The target is a thioesterase from Alphaproteobacteria.

Target sequence: MKDLTRRATFELFTPVTVRFCDTDKLGHVNNVSIASYIEAGRCDLYYKLMQQAQTDARIDVVMARAAIDFRREIFYPGTVEVGSRFIKLGNRSITTGYGVFVDDACVATAECVNVFFDMETRKSVAPDGKLRELLEAAVAR

Starting minibinder sequence: QEFKFAIKKPKSYLEVFEILDDYYEIFRQLLEKEGNLEGAEQVLAQAEKLYNEWKKKFEKSKSKSDEDAEFLENAKQSVRDIRKKLAKYLAANQ

The two are predicted to dock like this:
């Protein structure tokens, strides 16, 4: 199992600026905002994958489940870095993992289960060809 | 000696789909990388057993949601994918 609390687990990092509106009355970034930072990393990860695969835009992913661990408080002002990677490839699904860092400190982690979806048929699809090869390589790293 | 893999006990139709979708990769590795046909067949048997158990549970449920039905259908497709790959392997290897 990959240790999502370590920067070394990730190659892709997505910077996100903490906004004042992300905080609660105590000056701490709220949990909904942390989830939005993780989603920024998730989008960045999939966008880069789809560019590499040069696939038909008909295949997309739908988040089926997300689990987030909140480890340390995050404060305004600041910047977080969201590390993201592919963790496990199923036939019709992909699990992705995330670490949220302030400098070297891990402040949150997440795992997401995503189902590959054919937008035309509106059914799950097993990716094949170059897309599957890229996913297999990415999980193996 | 018989291969072993972790048998998970799902708590939802989403988890049934997840488990069966993972079984495809286990099946593929056993068959294509290890040449372990007996192990691959046991994975298929377990996949069919799990799907059939939850299909029966769904058929008997008084409260059927569209989301549960969709995950059950996705789980069904995962089992069919395993069956198709086994059939192709057997045809290619006589």
């Amino acid at each position: 199992m990959k240790d999502l609390t370590r920067r070394a687990t990730f190659e892709l990092f997505t910077p996100v600026t903490v906004r004042f509106c992300d905080t609660d009355k105590l000056g701490h970034v709220n949990n909904v905002s942390i989830a939005s930072y993780i989603e920024a990393g998730r989008c960045d990860l999939y966008y880069k994958l789809m560019q590499q695969a040069q696939t038909d835009a008909r295949i997309d992913v739908v988040m089926a489940r997300a689990a987030i661990d909140f480890r340390r408080e995050i404060f305004y002002p600041g910047t977080v870095e969201v590390g993201s990677r592919f963790i496990k490839l199923g036939n019709r699904s992909i699990t992705t993992g995330y670490g949220v860092f302030v400098d070297d400190a891990c402040v949150a982690t997440a795992e997401c289960v995503n189902v590959f979806f054919d937008m035309e048929t509106r059914k799950s699809v097993a990716p094949d060809g170059k897309l599957r090869e890229l996913l297999e390589a990415a999980v193996a790293r | 000696q018989e291969f072993k893999f972790a048998i998970k006990k799902p708590k939802s139709y989403l988890e049934v789909f997840e488990i069966l979708d993972d079984y495809y990769e286990i099946f593929r590795q056993l068959l294509e990388k290890e040449g372990n046909l007996e192990g691959a067949e046991q994975v298929l048997a377990q996949a069919e057993k799990l799907y059939n158990e939850w299909k029966k549970k769904f058929e008997k449920s008084k409260s059927k949601s569209d989301e549960d039905a969709e995950f059950l259908e996705n789980a069904k497709q995962s089992v069919r994918d395993i069956r198709k790959k086994l059939a192709k392997y057997l045809a290619a290897n006589q």

All structures and outcomes here are computed rather than measured, with each replacement's effect inferred from how a structure prediction model rates the interface.

What happens when the binder's third helix takes the replacement D81→N?

Result: By the model, binding is about as likely as before. D81 touches and hydrogen-bonds to target N91 and forms a salt bridge with target R92, whereas the neutral asparagine only grazes N91. Binder D21 picks up a salt bridge with R92, which may compensate. The starting design stays.

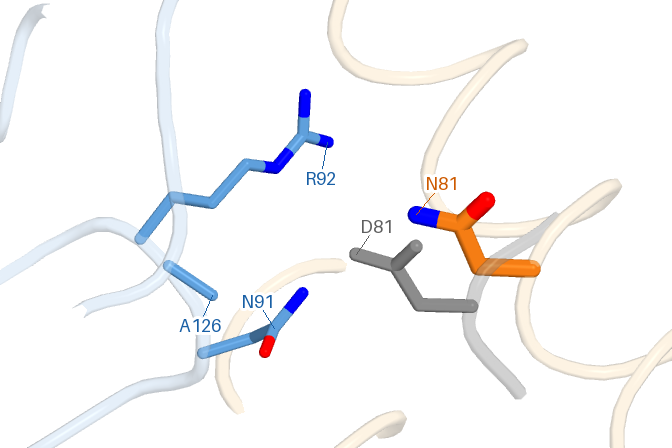
D81→N beside target N91, R92 and A126, with the old side chain gray, the new one orange and target residues blue. Each close-up shows one of several predicted models, with close polar atoms joined by dashes; the text follows the consensus of the predictions, so the two can differ.

How does the binder fare with E18→G, E25→D and F71→T together?

Result: Its predicted chance of binding hardly moves, and the candidate is set aside. E18 gives up its contacts with target R65 and V113, F71 its contact with target A64, and E25 its faint touch on target L89 and R132. The binder shifts and its R28 pairs with target E136, perhaps offsetting the losses.

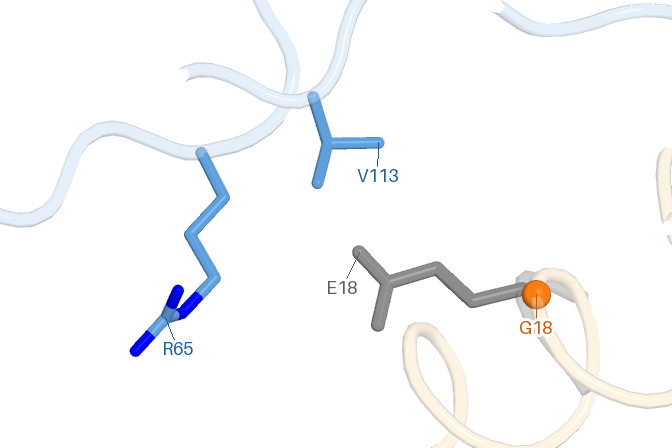
E18→G beside target R65 and V113.

What about L14→Q in the first helix, along with D81→S?

Result: This candidate is less likely to bind, by the model, and is dropped. L14 lay against target A64 and R65, and D81 engaged target N91 and R92. The model cannot place the new binder reliably. Losing a nonpolar contact may matter, but the two effects cannot be separated.

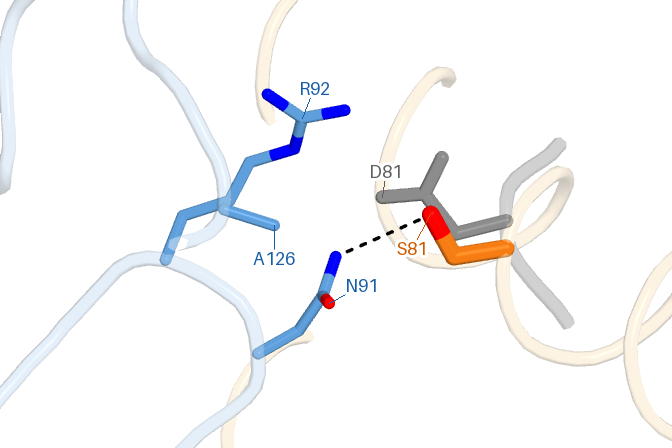
D81→S beside target N91, R92 and A126.

And if D81→S is paired with F17→I?

Result: Predicted binding becomes less likely, so the pair is discarded. The F17 ring rested on target R92, S93 and V115, a surface that a smaller, branched isoleucine may cover poorly. The new arrangement is uncertain, and D81→S could share the blame.

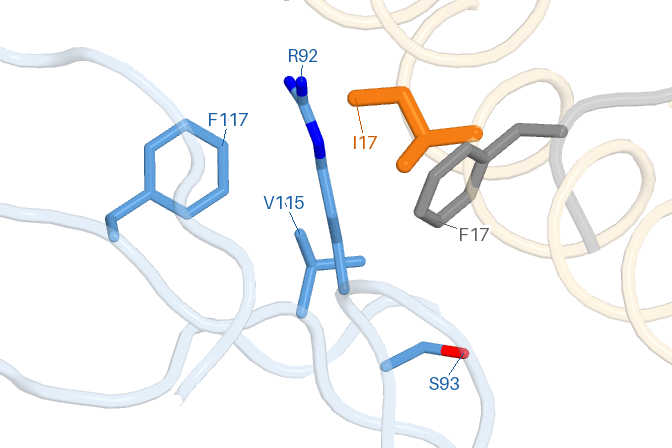
F17→I beside target R92, S93, V115 and F117.

Does L37→V, in the binder's second helix, make a difference?

Result: The model sees essentially no change. Neither side chain keeps a lasting contact with the target, which probably explains the indifference. The starting design remains the best design so far.

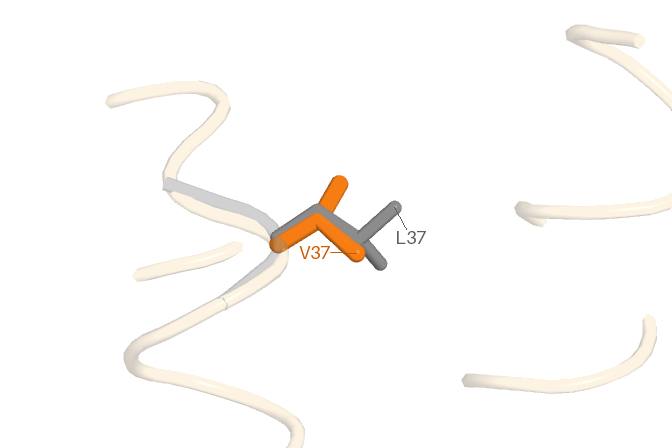
L37→V, with no target residue near enough to draw.

What does S78→H do in the third helix?

Result: It makes binding less likely in the model and is not kept. Serine just brushes target R92, and with histidine the binder has no dependable placement. The larger ring may be awkward to accommodate in this version of the interface.

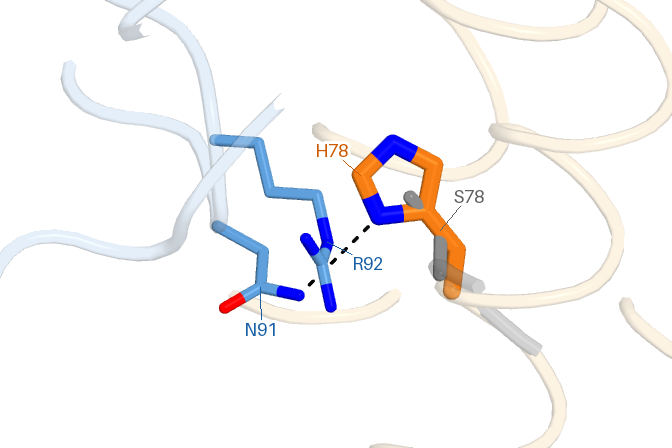
S78→H beside target N91 and R92.

How does the first helix respond to D21→Y?

Result: The candidate is far less likely to bind, by the model. D21 nestles against target G90, N91 and R92, hydrogen-bonding to the backbone of N91, R92 and S93 and to the S93 side chain. A compact carboxylate can accept several such bonds at once, which tyrosine presumably cannot reproduce. No trustworthy complex emerges, and D21 stays.

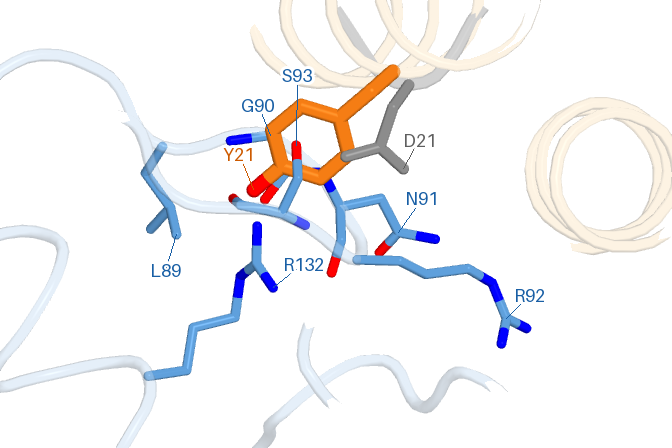
D21→Y laid onto the earlier design's pose, near target G90, N91, R92 and S93.

What follows from D21→Q?

Result: Binding is again predicted to be much less likely, with no settled placement. Glutamine can form hydrogen bonds but is longer and uncharged, suggesting that the target loop needs aspartate's reach, charge or both. The starting design stands.

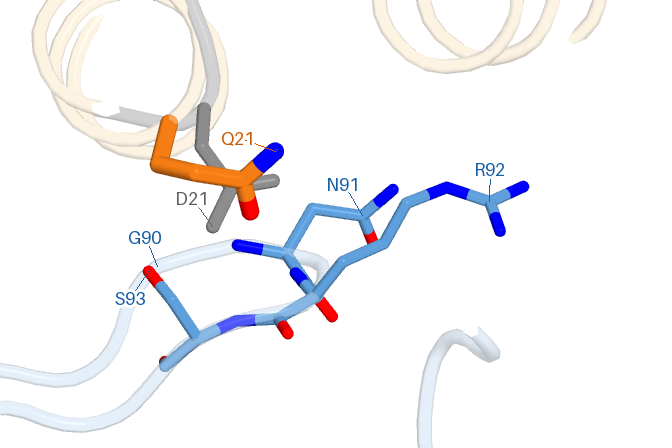
D21→Q laid onto the earlier design's pose, near target G90, N91, R92 and S93.

What comes of combining L14→F with Y24→A?

Result: The model finds this candidate more likely to bind, and it becomes the best design so far. Position 14 moves from target A64 and R65 to R65 and V113, while alanine keeps tyrosine's contact with target N91. Binder E18 leaves V113 and switches its salt bridge from target R65 to target K88. The F14 ring may cover nonpolar V113 well, though either replacement could account for the gain.

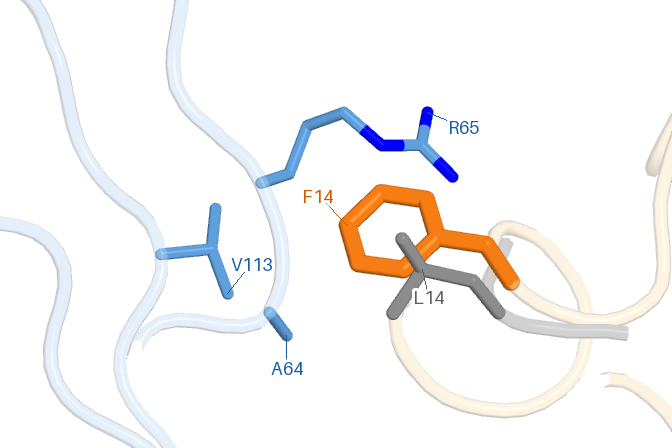
L14→F beside target A64, R65 and V113.

Building on that design, what do E18→M and S78→H do?

Result: They lower the predicted likelihood of binding and are left behind. M18 touches target V113 but forfeits the salt bridge with target K88. H78 retains the hydrogen bond that S78 now makes to target N91, and leans on N91 and R92. Binder F17 and D21 each lose a contact with target S93, so the added packing may come at the expense of the grip there.

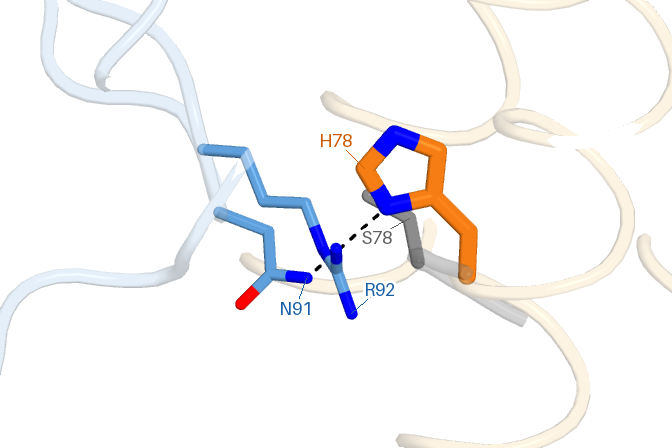
S78→H beside target N91 and R92.

Suppose S78→H comes with E70→F instead?

Result: By the model, binding is far less likely, and the pair is rejected. E70 had no stable target contact, while S78 hydrogen-bonded to target N91. With no reliable new structure, the contacts do not explain the size of the drop.

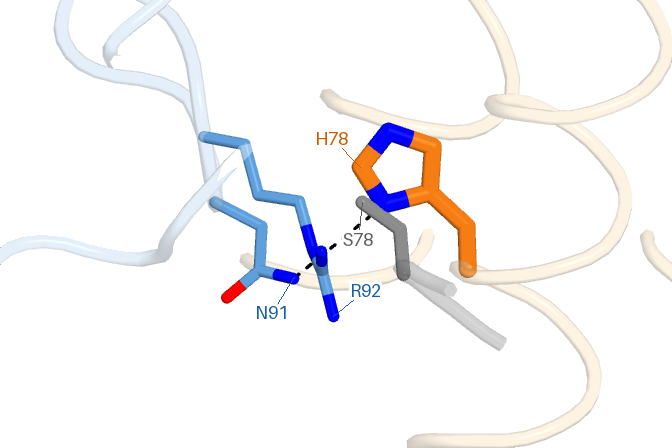
S78→H with target N91 and R92 drawn.

What is the effect of S78→R alone?

Result: The predicted chance of binding falls sharply, so serine stays. Where serine offered target N91 a small hydroxyl, arginine brings bulk and positive charge near target R92. Crowding or repulsion is plausible, although the binder's position is too uncertain to tell.

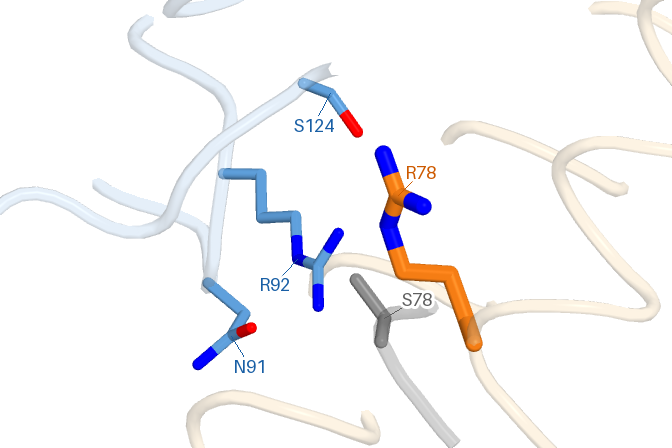
S78→R beside target N91, R92 and S124.

How do E18→R, R28→A and Q77→I fare as a group?

Result: The model judges the candidate much less likely to bind, and it is dropped. E18 paired with target K88, R28 sat near the similarly charged target R132, and Q77 lay against target R92. Reversing the charge at position 18 could turn attraction into repulsion, but no replacement is isolated and no clear binding mode appears.

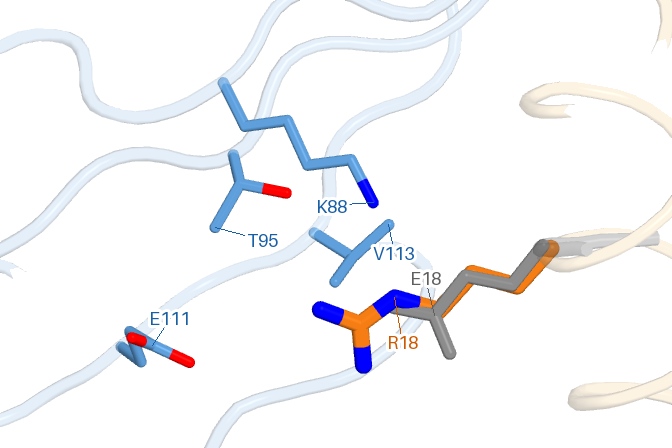
E18→R beside target K88, T95, E111 and V113.

What happens with E25→M, E70→F and Q77→G?

Result: Binding becomes more likely in the model, and all three are carried forward. E25 touched target G90 and paired with target R132, but also lay near the negative target E136. Uncharged M25 lies along target L89, G90 and N91. F70 reaches the nonpolar target V115 from a previously idle position, and G77 trades side-chain packing on target R92 for a backbone hydrogen bond to it. Together these seem to outweigh the losses, including binder E18's salt bridge and some of D21's loop contacts.

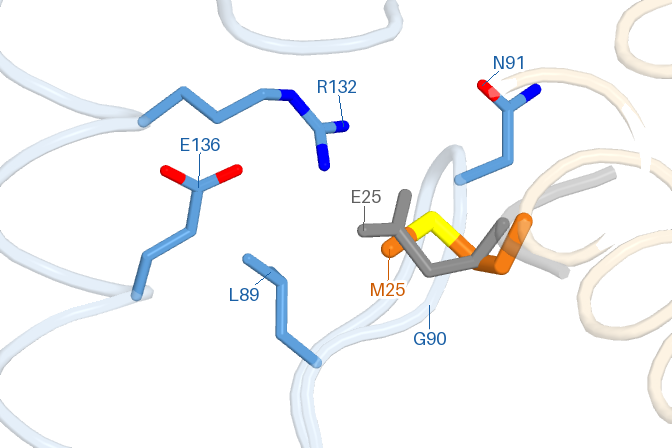
E25→M beside target L89, G90, N91, R132 and E136.

With those in place, what does N74→G do?

Result: This candidate is more likely to bind, by the model, and is now the best design so far. N74's hydrogen bond to target S124 disappears, and glycine only skims S124 and R92. However, binder F14 gains contact with target A64, F17 with target R92, and F70 with target K123, while M25 leaves target L89. Removing the side chain may let the surrounding rings settle closer.

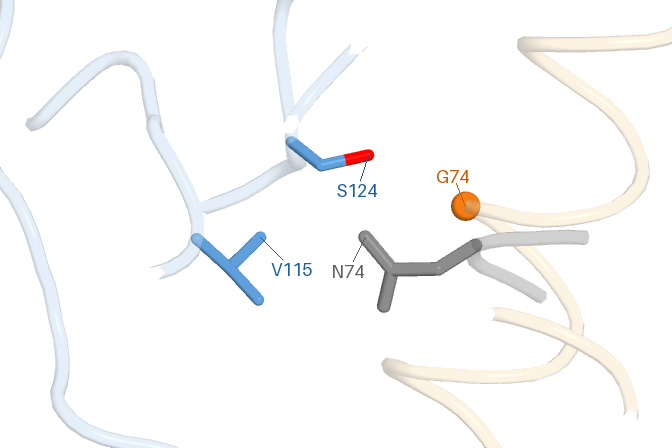
N74→G beside target V115 and S124.

What about E73→D, S78→H and K88→D, all in the binder's third helix?

Result: Predicted binding is roughly unchanged, so none is adopted. D73 keeps E73's contact with target K123 and adds a salt bridge. H78 preserves the hydrogen bond to target N91 and presses against N91 and R92, while binder F17 loses target S93. Binder position 88 has no lasting contact either way. The salt bridge may offset a cost of histidine, or this interface may accommodate the ring more easily.

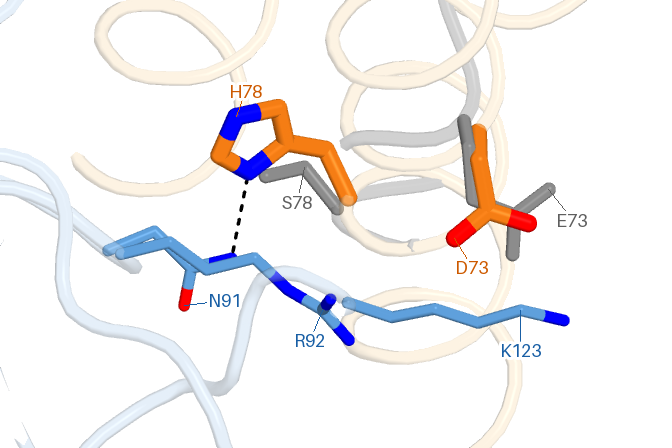
S78→H and E73→D beside target N91, R92 and K123.

The best design overall carries L14→F, Y24→A, E25→M, E70→F, N74→G and Q77→G. The model rates it far more likely to bind than the start and is confident of its interface.

Final sequence: QEFKFAIKKPKSYFEVFEILDDYAMIFRQLLEKEGNLEGAEQVLAQAEKLYNEWKKKFEKSKSKSDEDAFFLEGAKGSVRDIRKKLAKYLAANQ

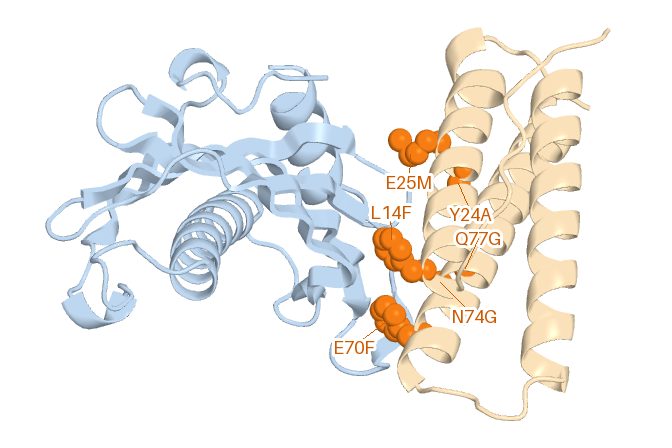
The whole final complex, with the target pale blue, the binder pale orange and side chains that differ from the start as orange spheres.

The predictions favor a binder that grips the target's G90 to S93 stretch with an aspartate at position 21, supported by a small hydrogen-bonding serine at 78. Binder D81 also engages this stretch, although asparagine is tolerated there, and D22 pairs with target K88.

Around that polar anchor, the favored design places phenylalanines at 14, 17 and 70, covering target A64, R65, V113, V115 and F117. It has alanine at 24, methionine at 25 and glycine at 74 and 77. Of the adopted replacements, only N74→G is shown to help by itself.

The predictions argue against tyrosine or glutamine at 21 and arginine at 78, and histidine at 78 never accompanies a gain. Glutamine at 14, isoleucine at 17, methionine or arginine at 18 and serine at 81 also deserve caution, though the evidence against them comes only from combined replacements.